Side-chain changes in a nanobody designed against a RelE/StbE family toxin

The target is an addiction module toxin of the RelE/StbE family, from Cyanophyceae.

Target sequence: MSYQIEFSRRAEKNLKRLSRQDQKRISDKIDTLAQEPRPSGVEKLQGRGEDAYRIRVGMYRVLYEIRDRELVILGVAEKVHWLVK

Starting nanobody, numbered sequentially along the chain: QVQLQESGGGLVQPGGSLRLSCAASGFTLSDYQLRWYRQAPGEEREFVAFISSEVDITNYADSVKGRFTISRDNGKNTLYLQMNSLKPEDTAVYFCVAGRTIRDLSWGQGTQVTVSS

The predicted pose of the binder on its target:
Amino acid sequence: MSYQIEFSRRAEKNLKRLSRQDQKRISDKIDTLAQEPRPSGVEKLQGRGEDAYRIRVGMYRVLYEIRDRELVILGVAEKVHWLVK
Amino acid sequence: QVQLQESGGGLVQPGGSLRLSCAASGFTLSDYQLRWYRQAPGEEREFVAFISSEVDITNYADSVKGRFTISRDNGKNTLYLQMNSLKPEDTAVYFCVAGRTIRDLSWGQGTQVTVSS
């Protein structure tokens, strides 16, 4: 079962700043999320009604949300604090 | 205002290849997330391939992974789908799709691909 991927404008802007190597690492991880959107090691964001998650990819964190059959990439940043704001 | 026109469909034998093109007018393709969908007779539209707007991150349906390649040429404002190792089950109308979000998609008119011996 595969989820359709969407990127927010913020996530696209975040990714544009990264090296091609880091973009590929994140892309490969997103591919696996499209097949299994709640893998082991994922952190569910608490205190909201949203189905939102954060996962580690090397030195980066990927913030995403699951909506029906969509996986929406909300942001990518080094260290988590930028994504929370 | 946004217009998408597919081309390159046709009849091909199993194991053959086709390259679909999608010419965009009224907008710049690199500003949009782009997708290919297909629809066989009597079936719902099926996701085929995705490419992100600025960094060319791609994703494919399992049924086409390894055989199909989505790409774009920003200089020609054109989206492509390279289809290799075609099978009868790939027979469908193929649609070029553009959107900033999955909820606000612009669709091309479609091009027929038929894989038959």

All structures and binding outcomes described here are computed predictions, not experimental measurements.

Step 1. The binder receives Ser53Arg in CDR2 and Ile102His in CDR3. Ser53 hydrogen-bonds to target Glu12, while Ile102 lies against target Gln4, Glu6 and Glu70. Predicted binding is essentially unchanged, so the starting design remains the incumbent, the best so far. Arg53 forms a salt bridge with Glu12 but sits near the target's positive Arg9, and His102 trades some packing for hydrogen bonds. Gains and costs may cancel.

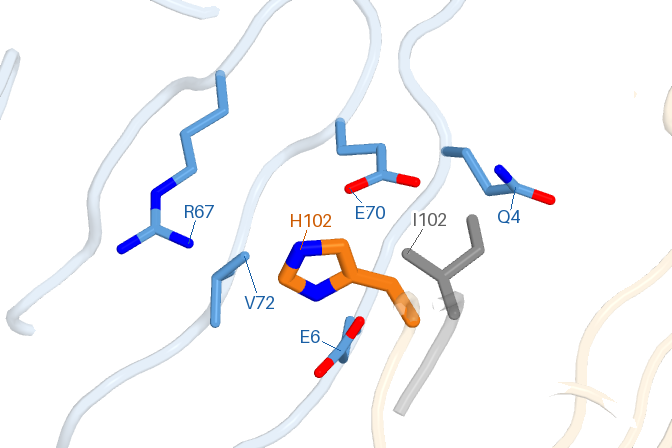
Ile102His beside target Gln4, Glu6 and Glu70, with the old side chain gray, the new one orange and target residues blue. Dashes in these pictures mark polar contacts in a single prediction; the discussion ignores those that don't recur across predictions.

Step 2. The changes are Gln33Tyr in CDR1, with Phe50Trp and Ile57Met in CDR2. All three original residues touch target Phe7, and Gln33 also hydrogen-bonds to its backbone. The variant comes out far behind in the prediction, with no reliable placement on the target. Larger rings may crowd Phe7.

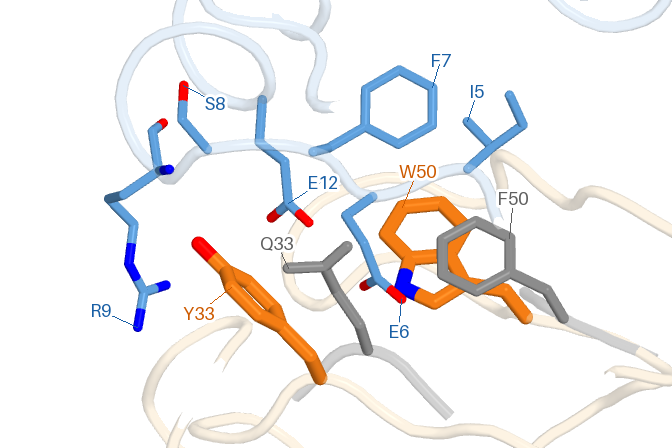
Gln33Tyr and Phe50Trp near target Ile5, Glu6 and Phe7.

Step 3. Ser53Asn replaces a hydrogen-bond partner of target Glu12, and Arg103Asn a CDR3 residue that only grazes target Arg67. Together they are predicted to weaken binding greatly. No dependable complex emerges, and the old contacts do not reveal which change is responsible.

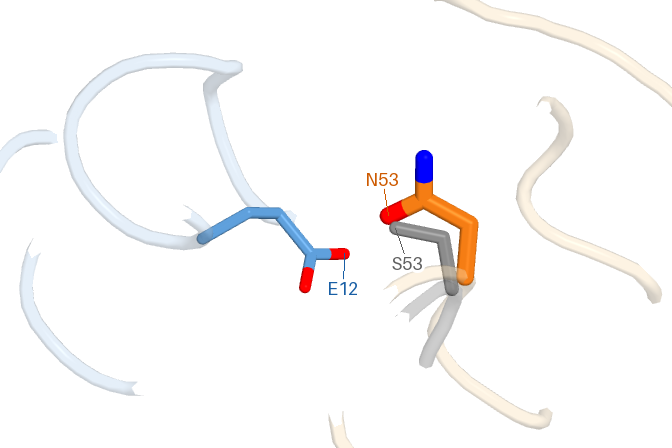
Ser53Asn beside target Glu12.

Step 4. This step combines Phe50Ile, Thr58Pro and Arg100Val. Phe50 rests on target Ile5 and Phe7, Thr58 brushes target Ser27 and Asp31, and Arg100, in CDR3, lies near the like-charged target Arg9. In the prediction the variant falls far behind, its position uncertain. Losing the aromatic ring could loosen the packing, and proline could distort the binder's strand.

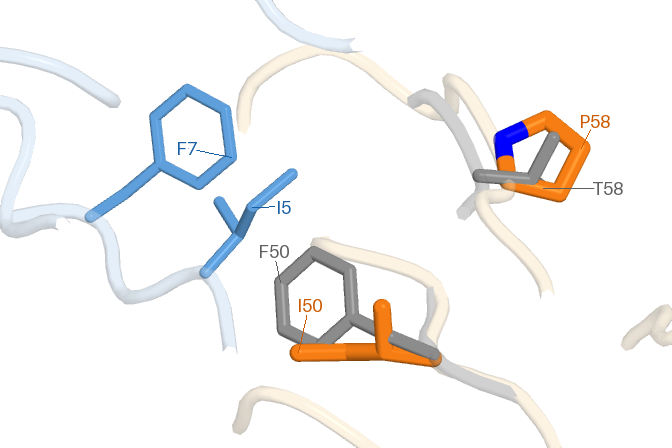
Phe50Ile and Thr58Pro, overlaid on the earlier design's pose, near target Ile5 and Phe7.

Step 5. Ser52Lys and Val55Tyr in CDR2 accompany Arg100Asn. Ser52 touches target Phe7, Val55 meets target Leu15, Lys16 and Gln23, and Arg100 neighbors target Arg9. Predicted binding weakens sharply, and no trustworthy arrangement is found. The longer CDR2 side chains may not fit against the target's helical surface.

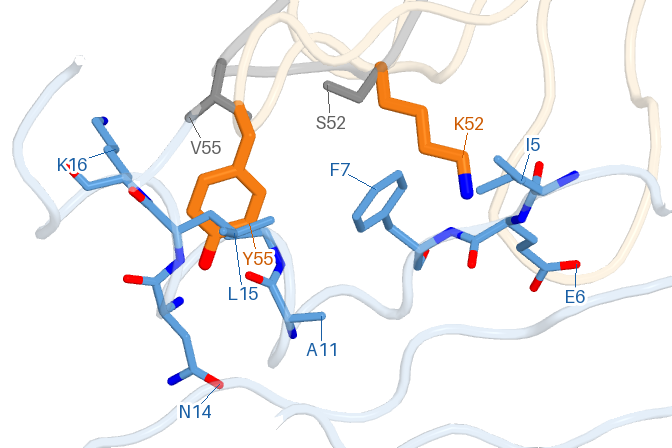
Val55Tyr and Ser52Lys, overlaid on the earlier design's pose, near target Phe7, Glu12, Leu15 and Lys16.

Step 6. Gln33Ile alters the residue bonded to the backbone of target Phe7, and Ile57Val shortens one lying against target Phe7, Leu15 and Ser27. The pair comes out far behind in the prediction, without a settled binding mode. Isoleucine's side chain cannot hydrogen-bond and valine fills less space, so either could contribute.

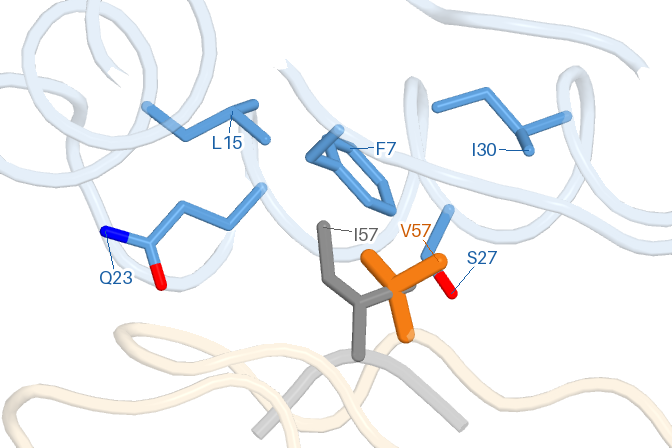
Ile57Val among target Phe7, Leu15 and Ser27.

Step 7. Val55Ile adds a carbon beside target Leu15, Lys16 and Gln23, while Arg100Leu removes the positive charge near target Arg9. The combination is predicted to weaken binding severely, and the model cannot place it with confidence. The old contacts do not explain this, since relieving a repulsion would ordinarily help.

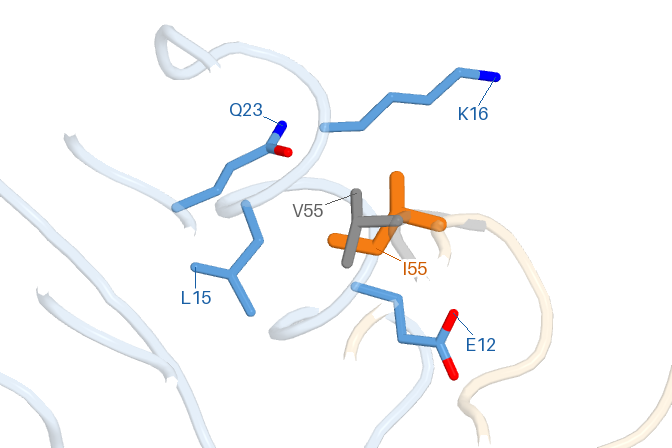
Val55Ile beside target Leu15, Lys16 and Gln23.

Step 8. The binder takes Arg35Ile, Phe50Leu and Ile102Val. Arg35, in CDR1, hydrogen-bonds to the backbone of target Ile5, Phe50 covers target Ile5 and Phe7, and Ile102 meets target Gln4, Glu6 and Glu70. The prediction puts the variant far behind and leaves its orientation unresolved. Each side chain shrinks, plausibly eroding the hold on the target strand carrying Gln4 to Phe7.

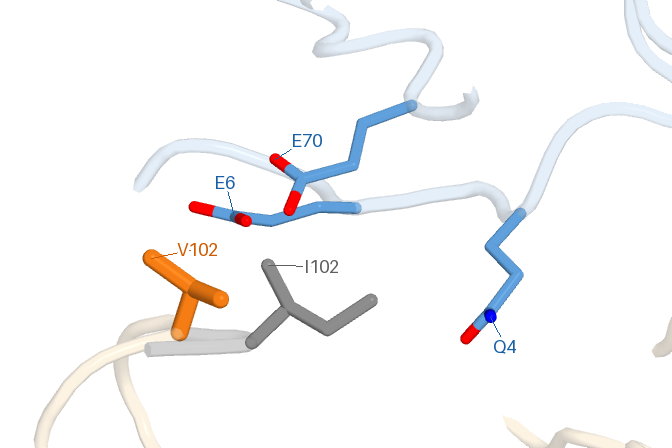
Ile102Val, overlaid on the earlier design's pose, beside target Gln4, Glu6 and Glu70.

Step 9. Asn59Phe in CDR2 is paired with Arg100His. Asn59 touches target Ile5 and hydrogen-bonds to target Asp31, and Arg100 sits near target Arg9. The pair is predicted to strengthen binding greatly and becomes the incumbent. Phe59 spans target Ile5, Phe7, Ser27, Ile30 and Asp31, and the binder's framework Lys65 gains a salt bridge to Asp31, although a few CDR2 contacts lapse. His100 only skims target Glu6. Covering a largely hydrophobic patch between strand and helix probably helps, as may the reduced repulsion, but the two changes are not separated.

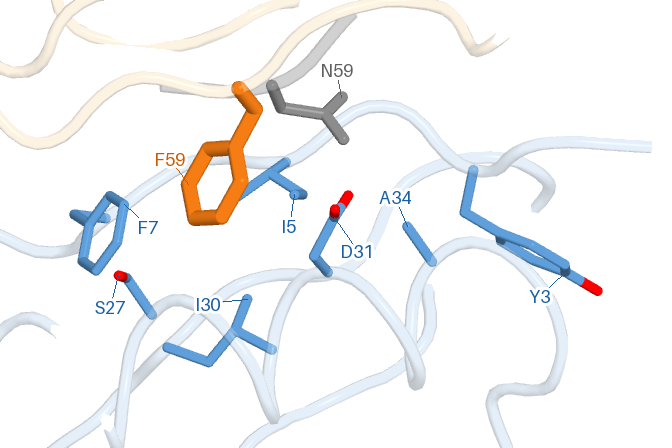
Asn59Phe among target Ile5, Phe7, Ser27, Ile30 and Asp31.

Step 10. Ser52Lys, Ile102Trp and Arg103Asp are made together. In the incumbent, Ser52 grazes target Phe7 and Glu12, Ile102 lies on target Gln4, Glu6 and Glu70, and Arg103 now forms salt bridges with target Asp68 and Glu70. Predicted binding is much weaker, with no credible complex. Aspartate would face an acidic patch, and either larger residue might clash.

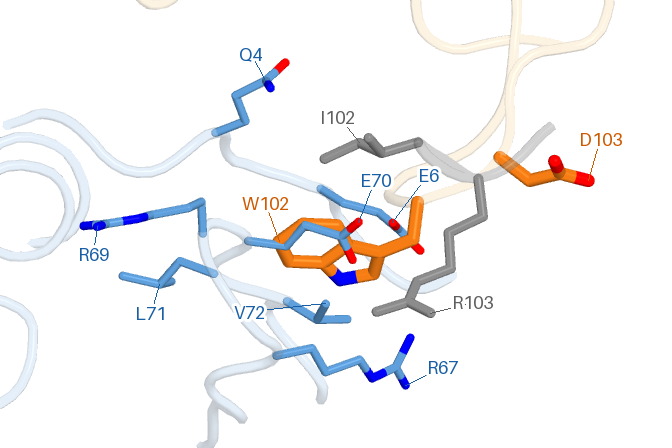
Ile102Trp and Arg103Asp, overlaid on the earlier design's pose, near target Gln4, Glu6, Arg67 and Glu70.

Step 11. Phe50Leu and Phe59Leu replace two rings that touch target Phe7, and Arg103Glu reverses the charge facing target Asp68 and Glu70. This variant comes out far behind in the prediction and cannot be placed reliably. Thinner packing and charge repulsion are both plausible causes.

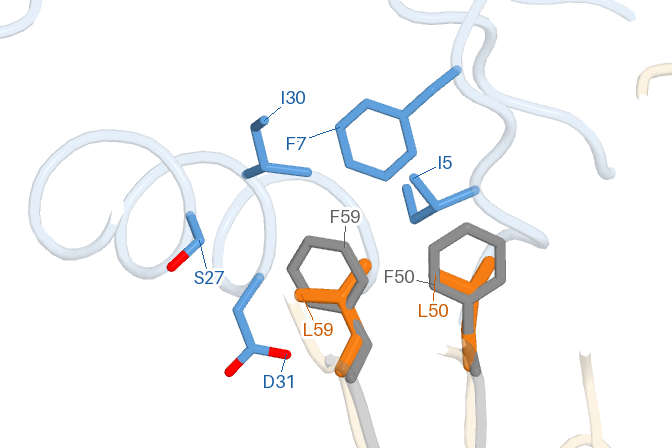
Phe59Leu and Phe50Leu near target Ile5, Phe7 and Ile30.

Step 12. Val55Ile is combined with Ile102Leu. Val55 now contacts target Leu15 and Lys16, and Ile102 contacts target Gln4, Glu6 and Glu70. The variant comes out ahead in the prediction, and both changes are kept. Ile55 also reaches target Gln23, though the binder's Ile57 loses touch with Leu15. Leu102 retains its predecessor's contacts, including a backbone hydrogen bond to Glu6. A closer fit may explain the gain, and the loss in step 7 evidently does not rule out Ile55.

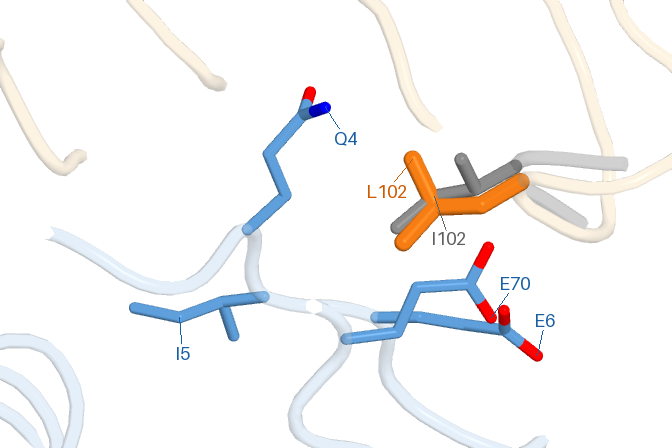
Ile102Leu beside target Gln4, Glu6 and Glu70.

Step 13. Ser52Trp enlarges a residue that just reaches target Glu12, and Ile55Val trims the one against target Leu15, Lys16 and Gln23. The two are predicted to weaken binding substantially. Trp52 lies on Glu12, Leu15 and Lys16, while Val55 is left with only glancing contact. Binder residues Ser53 and Glu54 lose their hydrogen bonds to Glu12, although Gln33 gains one. The bulky ring probably pushes the loop out of position.

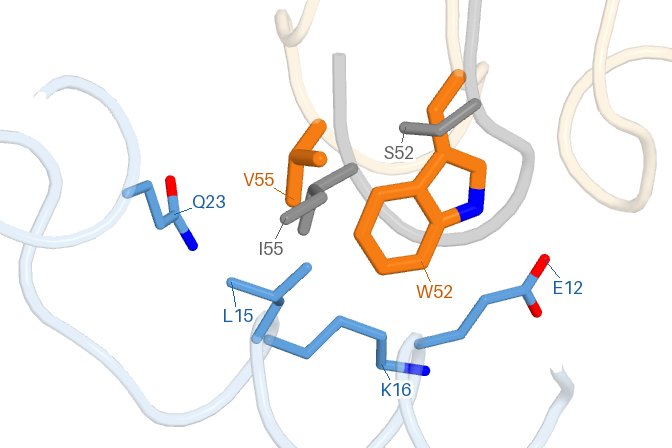
Ile55Val and Ser52Trp near target Glu12, Leu15, Lys16 and Gln23.

Step 14. The changes are Ser53Gly, Glu54Leu and His100Lys. Ser53 and the Glu54 backbone hydrogen-bond to target Glu12, Glu54 forms a salt bridge with target Lys16, and His100 skims target Glu6, Phe7 and Arg9. The prediction comes out about level, and the incumbent stands. Leu54 packs against target Arg9, Glu12 and Lys13, while Lys100 makes little contact. The backbone bonds survive, and the new packing may offset the lost serine hydroxyl and salt bridge.

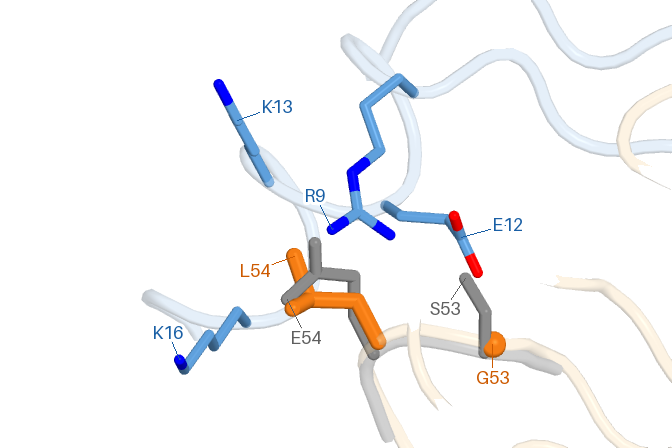
Glu54Leu and Ser53Gly near target Arg9, Glu12, Lys13 and Lys16.

Step 15. Gln33Arg replaces a residue that packs against target Phe7 and bonds to its backbone, and His100Leu one that lightly touches target Glu6, Phe7 and Arg9. A large weakening of binding is predicted. Arg33 keeps the backbone bond and adds salt bridges to target Glu6 and Glu12, but its Phe7 packing goes. So do contacts from the binder's Tyr37, Glu54 and Thr101, and Leu100 only grazes Arg9. The new charge pairs apparently fail to compensate for a disturbed fit.

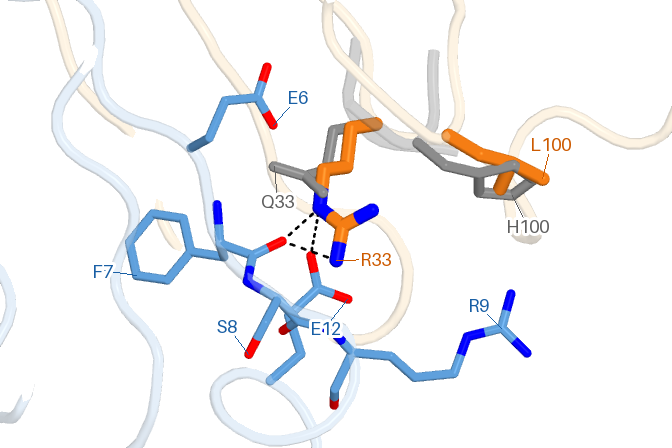
Gln33Arg and His100Leu near target Glu6, Phe7, Arg9 and Glu12.

Step 16. Phe50Trp and Phe59His exchange one ring for another at each site. Phe50 touches target Phe7, and Phe59 covers the patch around target Ile5, Phe7 and Ile30. The variant lands far behind in the prediction, with no well-defined complex. Aromatic character alone seems insufficient: tryptophan may be too large, or histidine too polar.

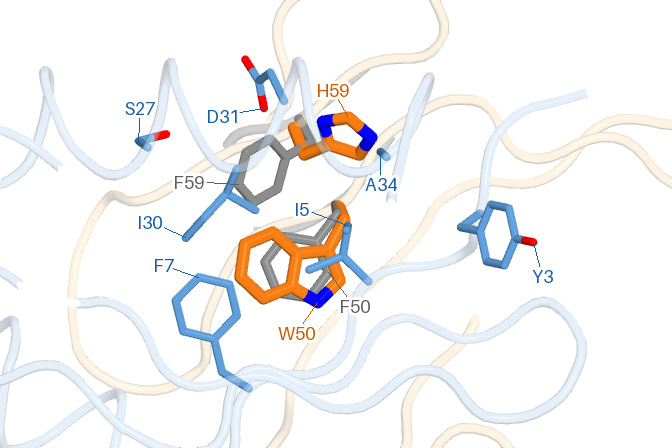
Phe59His and Phe50Trp near target Ile5, Phe7 and Ile30.

Step 17. Glu54Leu and His100Lys are joined by Asp56Gly in CDR2. Glu54 pairs with target Lys16, His100 lies at the edge of the interface, and Asp56 has no persistent target contact. The set is predicted to strengthen binding and becomes the incumbent. Leu54 rests on target Glu12, Lys13 and Lys16, whose side chains offer nonpolar stems, while Gly56 and Lys100 make only slight contact. The binder's Ser52 and Ile55 backbone gain hydrogen bonds to Glu12. The differences from step 14 are Gly56 and the retained Ser53, suggesting that a more flexible loop, the serine hydroxyl or both improve the grip on Glu12.

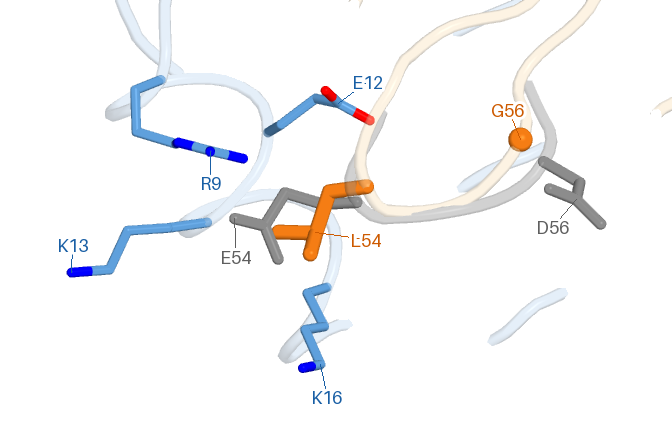
Glu54Leu and Asp56Gly near target Glu12, Lys13 and Lys16.

Step 18. This step makes Phe50Arg, Phe59Trp and Lys100Ser. Both phenylalanines lie against target Phe7, and Lys100 brushes target Glu6. Predicted binding weakens markedly, and no convincing placement results. A charge or an oversized ring in the hydrophobic center could be responsible.

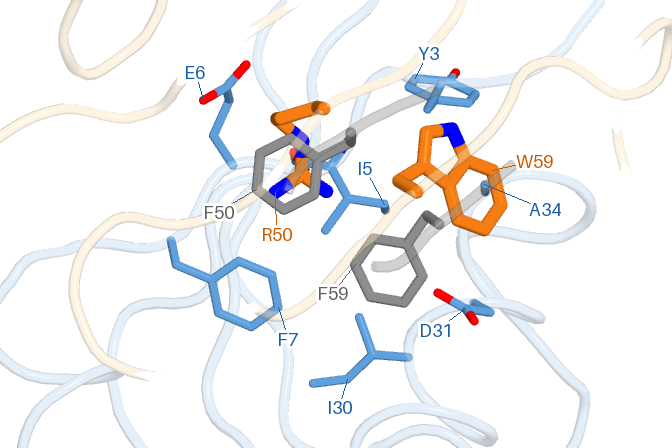
Phe59Trp and Phe50Arg near target Ile5, Phe7 and Ile30.

Step 19. Leu54Phe enlarges the side chain on target Glu12, Lys13 and Lys16. Arg103Asn removes the charge paired with target Asp68 and Glu70, which also lies near the positive target Arg67. The variant comes out behind in the prediction. Phe54 keeps the same partners, whereas Asn103 scarcely reaches Glu70, making the lost salt bridges the likelier cause.

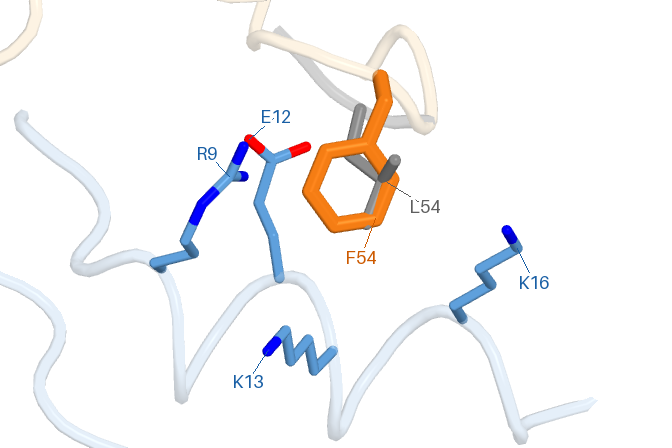
Leu54Phe beside target Glu12, Lys13 and Lys16.

The best design overall is that of step 17, which has a confidently modelled interface and comes out far ahead of the start in the prediction. It carries Glu54Leu, Val55Ile, Asp56Gly, Asn59Phe, Arg100Lys and Ile102Leu.

Final sequence: QVQLQESGGGLVQPGGSLRLSCAASGFTLSDYQLRWYRQAPGEEREFVAFISSLIGITFYADSVKGRFTISRDNGKNTLYLQMNSLKPEDTAVYFCVAGKTLRDLSWGQGTQVTVSS

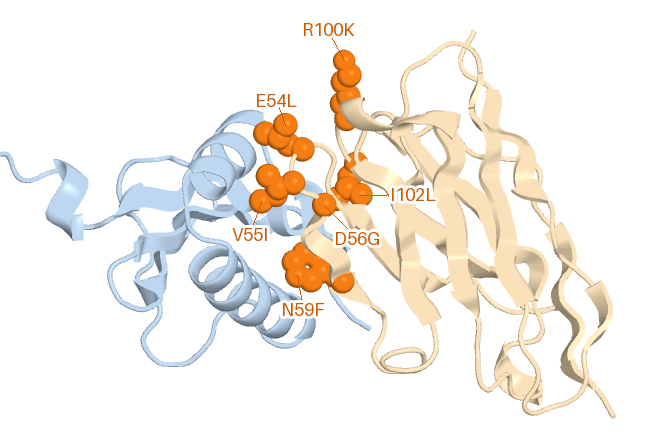
The final complex, with the target pale blue, the binder pale orange and side chains that differ from the start as orange spheres.

Because every step combines changes, the preferences at single positions are inferences. The predictions favor covering target Ile5, Phe7 and Ile30 with a hydrophobic cluster of binder Phe50, Ile57 and Phe59. Along the target strand from Gln4 to Phe7, they favor keeping the hydrogen bonds from binder Gln33, Arg35 and Tyr37, with a medium aliphatic residue such as leucine at 102.

Around target Glu12, the predictions favor a CDR2 loop with serines at 52 and 53, aliphatic side chains at 54 and 55, and glycine at 56. Binder Lys65 and Arg103 supply positive charge opposite the target's Asp31 and its Asp68 and Glu70, respectively. At binder position 100, histidine or lysine accompanies the gains, though neither makes much contact.

The predictions disfavor bulk at binder position 52, neutral or acidic replacements for Arg103, and extra salt bridges that come at the expense of fit. Every variant that replaces Gln33, Phe50 or Phe59 comes out far behind.